The binder covers a surface of loops and neighbouring helix and strand, where exposed hydrophobic side chains lie beside positively charged ones. The target is a LURP-one-related family protein from Bacillales, possibly a single domain of it, and the binder is a helical miniprotein of 69 residues.

Target sequence: MSNSPIYFTDNFFSVGLTTIYNENEEQIGSLDLKSILTSSVDILDKGGKLVIKGYFPFFSRRWRITDANDKEIGTLKQRFSFLSKKYEYETQGRAVYQVESEIFSKEYKIINEHGTLVADFKRISGFFASPAFRLTNQSDKLKNEELIAVVMGVSMITKRNNASSNSANSH

Starting binder: DLLYLNKEISKQLSGMSLQELEQMLEQMAAKKKEVDASDGEEAEDFDYGFFYNVLYLVTKIYYKKLRQQ

Here is the predicted structure of the unmutated complex.
């Protein structure tokens, strides 16, 4: 099982296809942003086959992750936390994972129910002149495509929260 | 980030017809009514902040298009 990091864009303000890269800048898959309003993304493998979908149901706070046939794999939700960023990834019939970061950190940790680090991701800058995520998967139970959908969910929840805090900028 | 997301949503909405915007407003109103009638899990799941943000944008663009008609 490869522990090599993978890279994909954090810039989802336009619909369209972007590339998922390994550390050697080789394509290993694609992200297809289908809708900005629902933040709907398709995750494709190297051969262009749809593997995973991620999206918000209509005005829902929960980020839903399904397989290609719309069978639910899990949901991601933000947890309240005073001085950190916390999310819970609940999988269907499998474990629950915690996604955590310190309030000013660019790095997030994905932790299983036993407190074990199973993956981490970090926002980075300068990759192809755009913000990107670097994801490292250490789990044999979570697939890379599923984890990419989790990372996208964290990004999309954050972007929605920032857009909705418009009143702070008005005052 | 705030300006970029709202700018892109507005661009998408500006590309919609008056009929499409009316349908969206109806769907949004129906969802809000459903949430208001619920108690518990549906209300906790509903993204009030994002809903009102989008409602503001849709309404602004709808009346701008209607005025130009």
């Amino acid at each position: 099982m490869s522990n090599s990091p993978i890279y994909f864009t954090d810039n989802f303000f336009s619909v369209g296809l972007t590339t998922i890269y390994n550390e050697n800048e080789e394509q290993i898959g694609s992200l297809d942003l289908k809708s900005i309003l629902t933040s709907s993304v398709d995750i494709l493998d190297k051969g262009g086959k749809l593997v995973i979908k991620g999206y918000f149901p209509f005005f829902s706070r929960r980020w839903r992750i399904t397989d290609a046939n719309d069978k639910e794999i899990g949901t991601l939700k933000q947890r309240f936390s005073f001085l950190s960023k916390k999310y819970e990834y609940e999988t269907q019939g499998r474990a629950v994972y915690q996604v955590e970061s310190e309030i000013f950190s660019k790095e997030y940790k994905i932790i299983n129910e036993h407190g074990t680090l199973v993956a981490d991701f970090k926002r980075i800058s300068g990759f192809f002149a755009s913000p990107a995520f670097r994801l490292t998967n250490q789990s044999d139970k979570l697939k890379n495509e599923e984890l990419i959908a989790v990372v996208m969910g964290v990004s999309m929840i954050t972007k929605r929260n920032n857009a909705s805090s418009n009143s702070a900028n008005s005052h | 980030d705030l300006l970029y997301l709202n700018k892109e949503i507005s661009k998408q909405l500006s590309g919609m017809s008056l009929q499409e915007l009316e349908q969206m407003l109806e769907q949004m109103a129906a969802k809000k009514k459903e949430v208001d009638a619920s108690d518990g899990e549906e209300a906790e799941d509903f993204d009030y902040g994002f809903f009102y943000n989008v409602l503001y944008l849709v309404t602004k663009i709808y009346y701008k298009k209607l005025r130009q008609q």

All structures and outcomes here come from a structural model and, though plausible, have not been checked by experiment. Each design makes one mutation in the incumbent, the best binder so far, and is compared with it.

## Design 1

What does V54W do in the binder's fourth helix?

Prediction: The modelled interface deteriorates. Tryptophan touches target L37 and F59, as valine does, but binder M24 and F50 lose contact with L37. The large ring probably crowds this hydrophobic cluster, and valine stays.

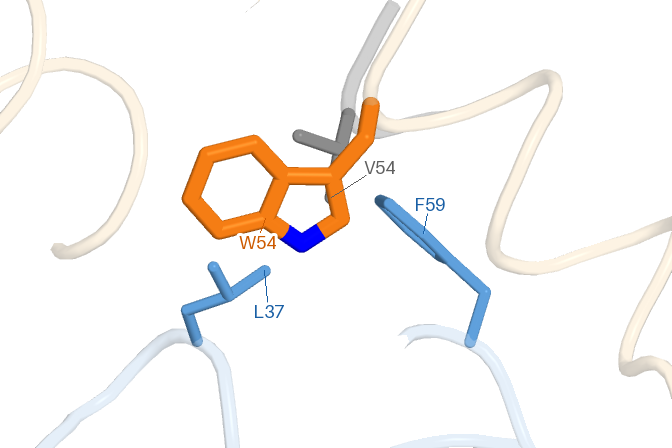
V54W beside target L37 and F59, with the old side chain gray, the new one orange and target residues blue. Here and below, any dashes link polar atoms that lie close in one sampled model; a bond that most other predictions lack is treated as absent in the text.

## Design 2

How does Q27F, in the second helix, fare?

Prediction: It is expected to reduce affinity. Either residue rests against target F58, but with phenylalanine, binder K31 no longer does. The ring may displace a useful neighbour.

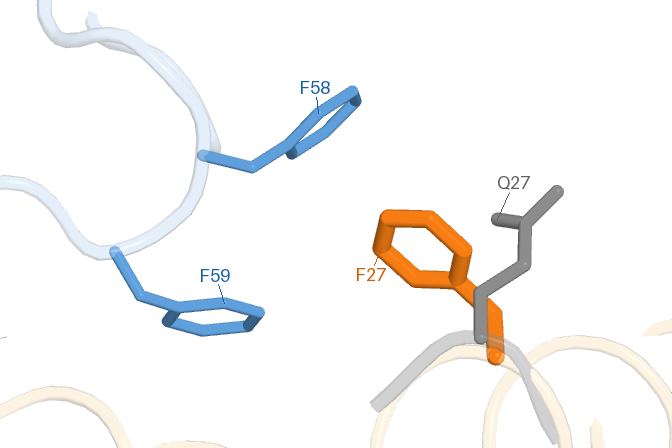
Q27F with target F58 and F59.

## Design 3

What follows from V54I?

Prediction: Predicted affinity is essentially unchanged, so valine remains. Isoleucine keeps the contacts with target L37 and F59. Binder F50 again leaves L37, which suggests that this loss alone does not explain tryptophan's result.

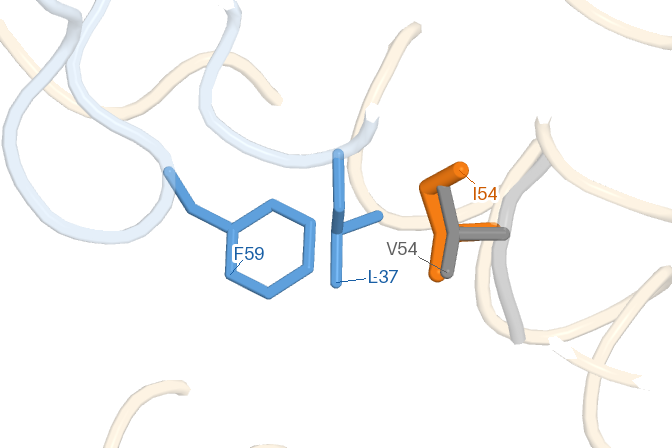
V54I with target L37 and F59.

## Design 4

What is the effect of D45G, in the third helix?

Prediction: Predicted affinity decreases. Aspartate hydrogen-bonds to target S60 and lies against S60 and R62. Glycine's backbone bonds to S60 and R61, but the packing is gone, and added flexibility may also cost something.

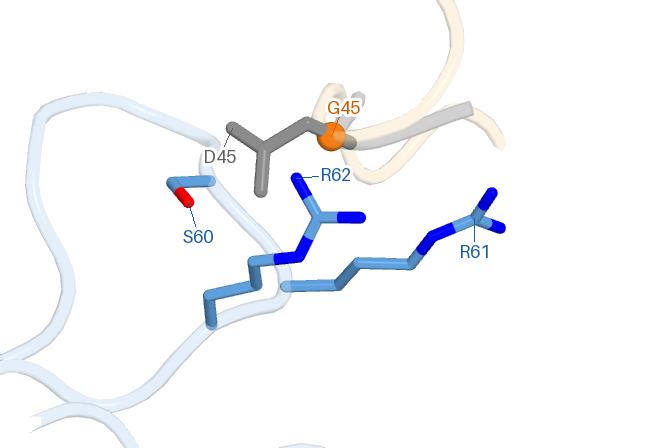
D45G with target S60, R61 and R62.

## Design 5

How does D47E, in the loop before the fourth helix, compare?

Prediction: The modelled interface deteriorates sharply. The backbone bond to target F59 survives, while the salt bridge moves from target R160 to R61. With the charge unchanged, the extra length probably fits poorly.

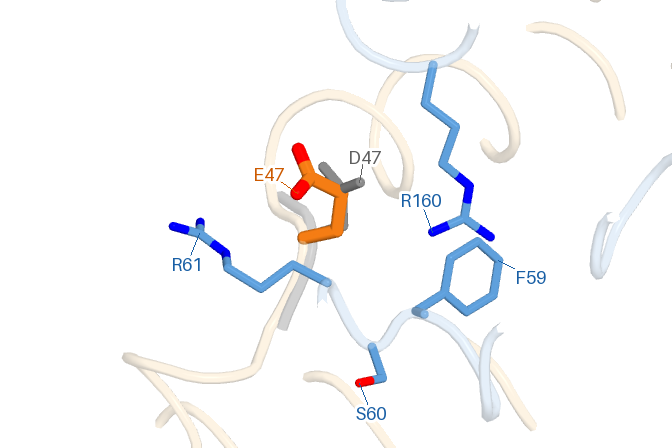
D47E with target F59, S60, R61 and R160.

## Design 6

What happens with N53V, in the fourth helix?

Prediction: The modelled interface holds steady, and asparagine stays. It only grazes target A163 and S164, and valine merely adds a glancing contact with S167.

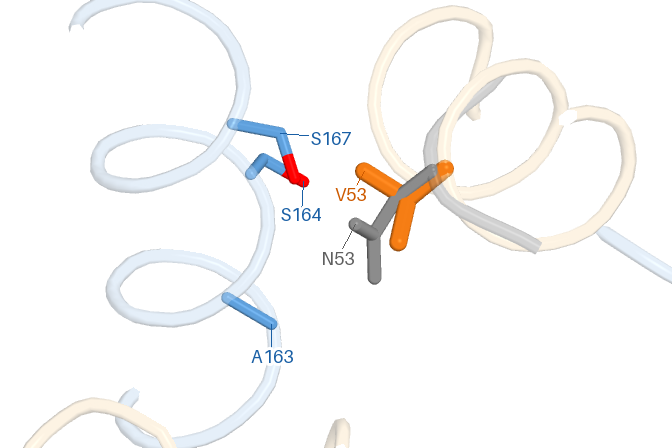
N53V with target A163, S164 and S167.

## Design 7

What does D47I do?

Prediction: It is expected to reduce affinity greatly. Isoleucine keeps the backbone bond to target F59 and packs against F59, R61 and R160, without a salt bridge. Contacts gained elsewhere, including binder M28 with target F58, do not compensate. A branched hydrophobic side chain may suit this polar spot poorly.

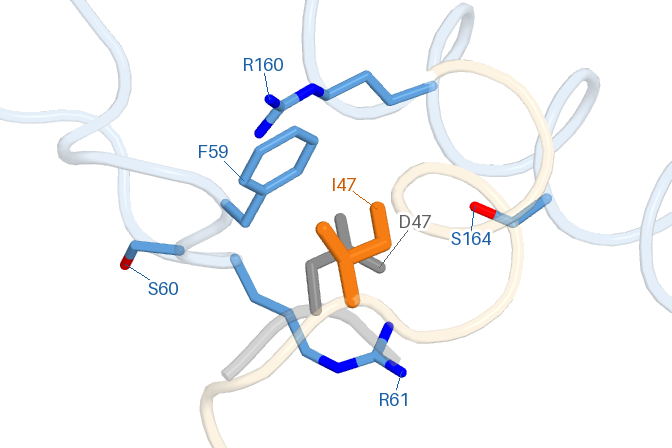
D47I with target F59, R61 and R160.

## Design 8

How does L2A, at the start of the first helix, fare?

Prediction: Predicted affinity increases, and this design becomes the incumbent. Leucine touches target N162, whereas alanine touches both N162 and A163. The smaller side chain may let the binder settle closer to the target's helix.

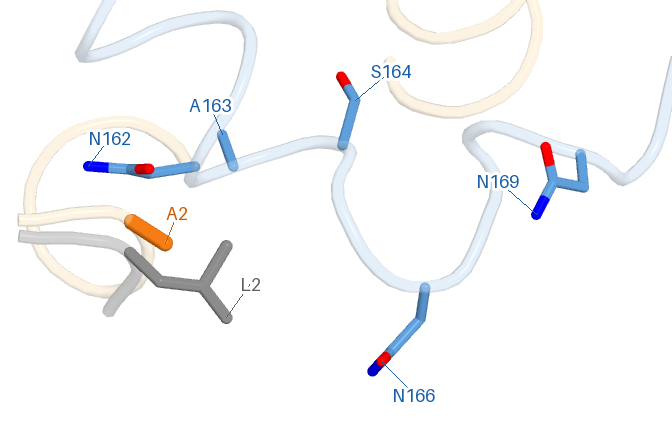
L2A with target N162, A163 and their neighbours.

## Design 9

What comes of F46Y, in the loop after the third helix?

Prediction: Predicted affinity decreases steeply. Tyrosine preserves the packing on target F59 and the backbone bond to R61, but binder D45 loses its hydrogen bond and packing with target S60. Accommodating the hydroxyl may shift the loop.

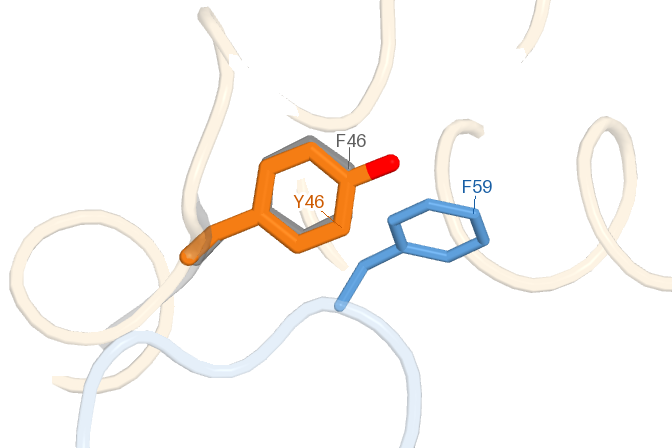
F46Y with target F59.

## Design 10

What does E8Q do in the first helix?

Prediction: No real change in affinity is expected, and glutamate stays. Glutamine keeps the contact with target F13, adds a hydrogen bond to its backbone and reaches I36. The new bond may simply replace one with water.

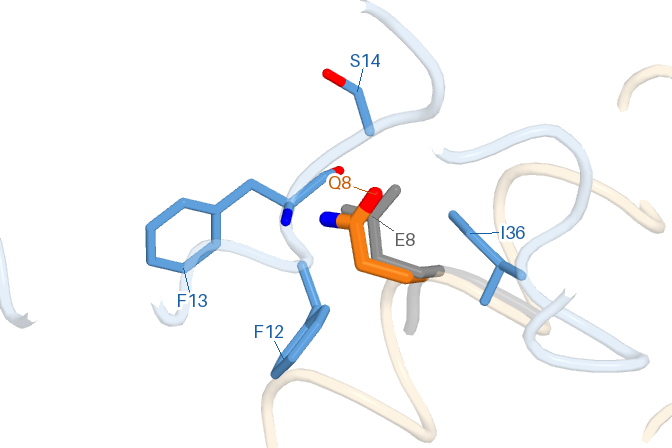
E8Q with target F13, S14 and I36.

## Design 11

What is the effect of E44A, in the third helix?

Prediction: The modelled interface is about as good, so the incumbent stands. A bond from this residue's backbone to target R61 gives way to a faint contact, suggesting that neither the bond nor the charge matters much.

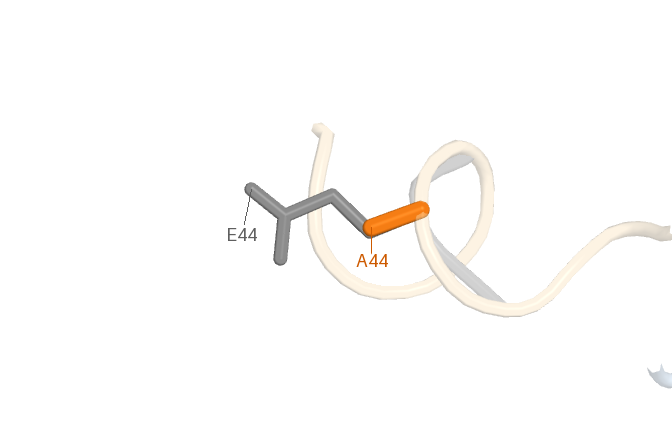
E44A, with no target residue near enough to be drawn.

## Design 12

How does K31M, in the second helix, compare?

Prediction: A large decrease in affinity is predicted. Lysine lies against target F58, and methionine reaches F59 too. However, binder M24 loses target L37 and binder Q27 loses F58, so methionine may disturb how the helix sits.

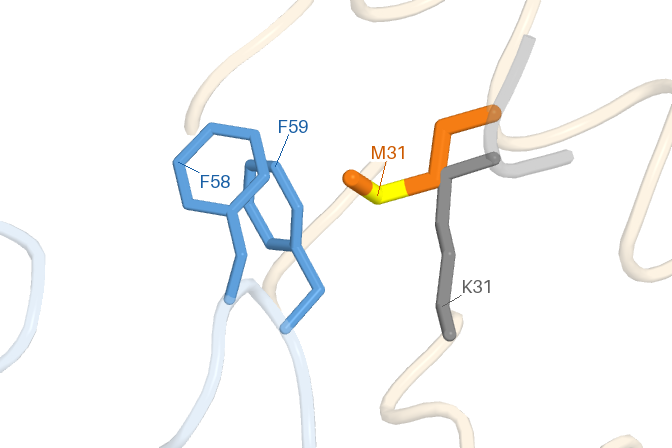
K31M with target F58 and F59.

## Design 13

What follows from Y4E, in the first helix?

Prediction: Predicted affinity stays about level, and tyrosine remains. Both residues contact target F13, so an aromatic ring seems unnecessary here.

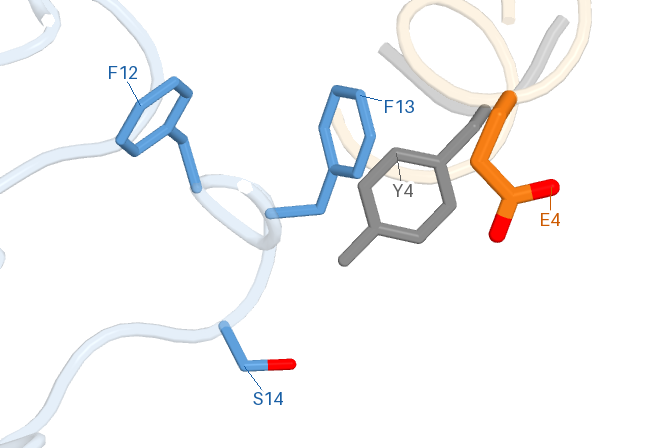
Y4E with target F12, F13 and S14.

## Design 14

What happens with M28Q, in the second helix?

Prediction: The modelled interface deteriorates severely. Methionine packs against target F59, but with glutamine the model cannot place the binder reliably, so its contacts are unknown. A polar amide is plausibly a poor partner for that ring.

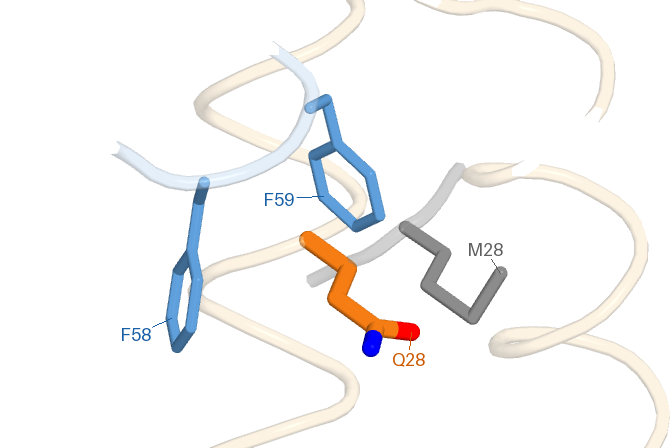
M28Q with target F58 and F59.

## Design 15

How does M24Y, also in the second helix, fare?

Prediction: It is expected to enhance affinity and joins L2A in the incumbent. Methionine touches only target L37, while tyrosine spans L37, F58 and F59. Binder I9 and Q12 also come to rest on L37, and Q12 bonds to the backbone of target I36. Binder F50 and D45 lose packing on target L37 and S60 respectively, but wider coverage of the hydrophobic patch probably outweighs this.

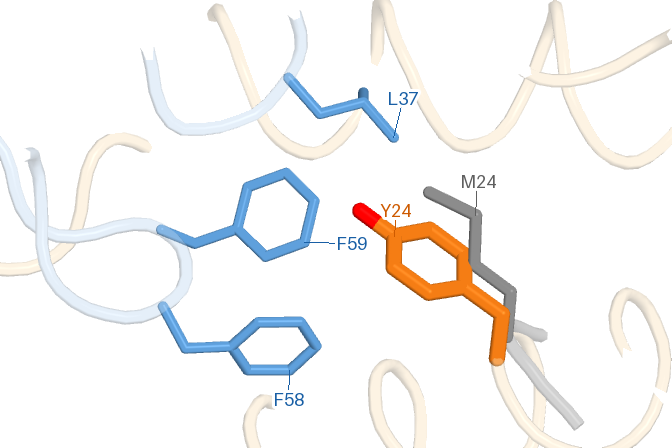
M24Y with target L37, F58 and F59.

## Design 16

What does L3N do in the first helix?

Prediction: The modelled interface is neither better nor worse, and leucine stays despite having no consistent target contact. Asparagine hydrogen-bonds to target N166, while binder Q12 loses its bond to target I36, perhaps an even trade.

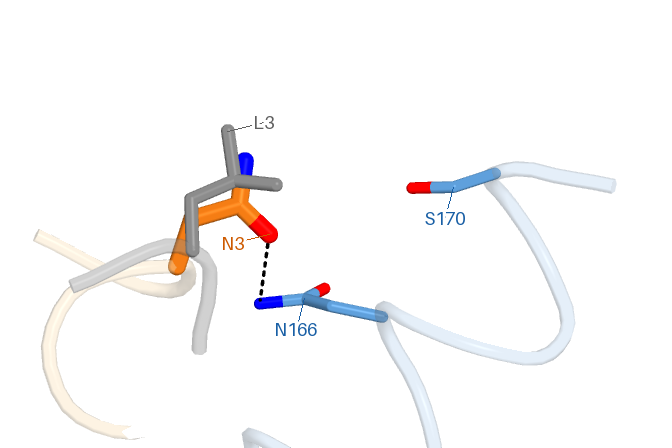
L3N with target N166 and S170.

## Design 17

What comes of Q12F, further along that helix?

Prediction: Predicted affinity hardly moves, so glutamine remains. Phenylalanine gives up the hydrogen bonds to the backbone of target I36 and L37 but still packs on L37, and binder L5 gains target F13. Hydrophobic contact may offset the lost bonds.

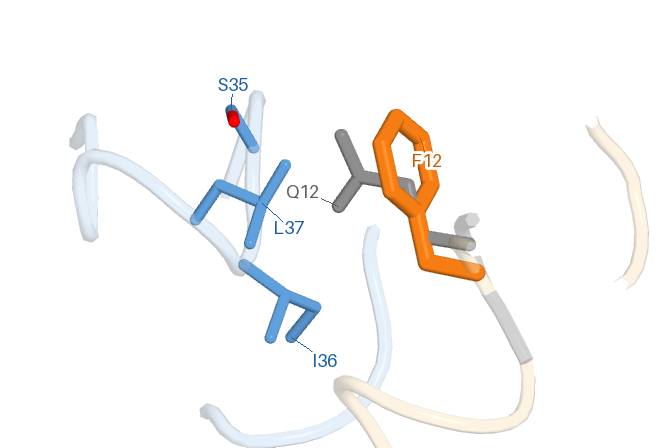
Q12F with target S35, I36 and L37.

## Design 18

What is the effect of L5F, in the first helix?

Prediction: The modelled interface improves, making this the incumbent. Leucine touches target K159 and A163, and phenylalanine adds F13, I36 and R160, although binder N53 loses target S167. The ring appears to fill the space between the target's loops and helix, lying along the nonpolar stems of lysine and arginine.

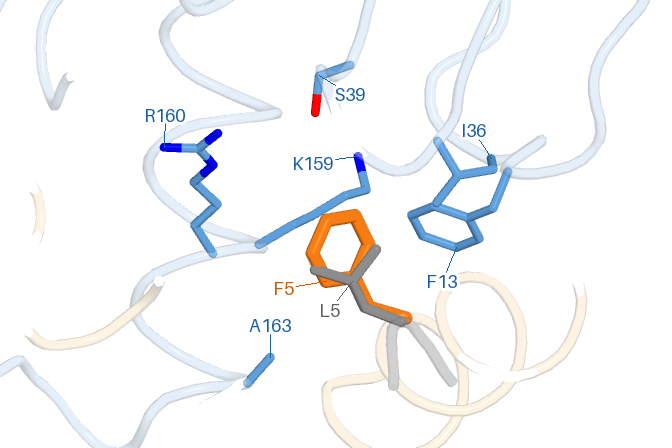
L5F with target F13, I36, K159, R160 and A163.

## Design 19

How does D47N compare?

Prediction: Little change in affinity is expected, and aspartate stays. Asparagine keeps the backbone bond to target F59 and the packing on R61, but loses the salt bridge to R160. Although the incumbent has changed since glutamate and isoleucine were tried, this suggests that a short, polar shape matters more than charge.

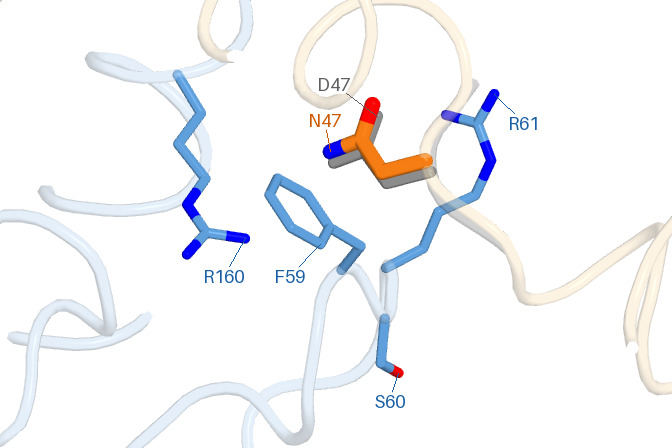
D47N with target F59, S60, R61 and R160.

## The final binder

The best binder is design 18, which carries L2A, L5F and M24Y. Its interface is modelled with confidence, and its predicted affinity is far higher than that of the starting binder.

Final sequence: DALYFNKEISKQLSGMSLQELEQYLEQMAAKKKEVDASDGEEAEDFDYGFFYNVLYLVTKIYYKKLRQQ

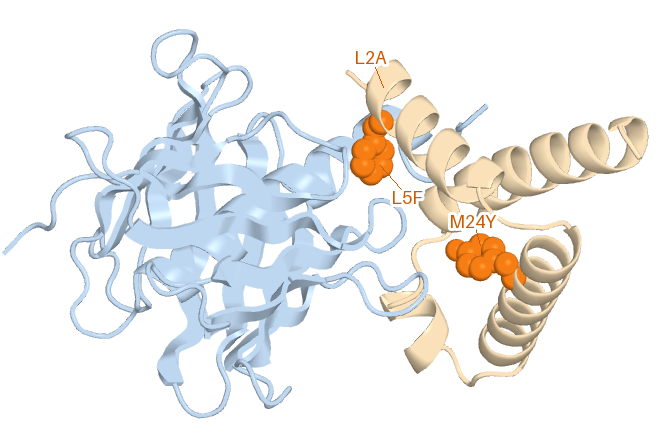
The final complex, with the target pale blue, the binder pale orange and the side chains that differ from the start as orange spheres.

## What the target wants

The predictions favor close hydrophobic packing around target L37, F58 and F59: tyrosine at binder position 24, methionine at 28 and valine or isoleucine at 54, supported by F46, F50 and F51. On the first helix, they favor phenylalanine at 5, bridging target F13 and I36 to K159, R160 and A163, and a small alanine at 2.

Along target F59 to R62, the model favors backbone hydrogen bonds from binder positions 45 to 47, with aspartate at 45 and aspartate or asparagine at 47. Binder positions 3, 4, 8, 12, 44 and 53 tolerate the substitutions tried, without predicted gain.

The predictions argue against tryptophan at binder position 54, glutamine at 28, glycine at 45, tyrosine at 46, and glutamate or isoleucine at 47. They also prefer Q27 and K31 to the more hydrophobic replacements tried beside target F58, where added hydrophobicity comes at the expense of neighbouring contacts.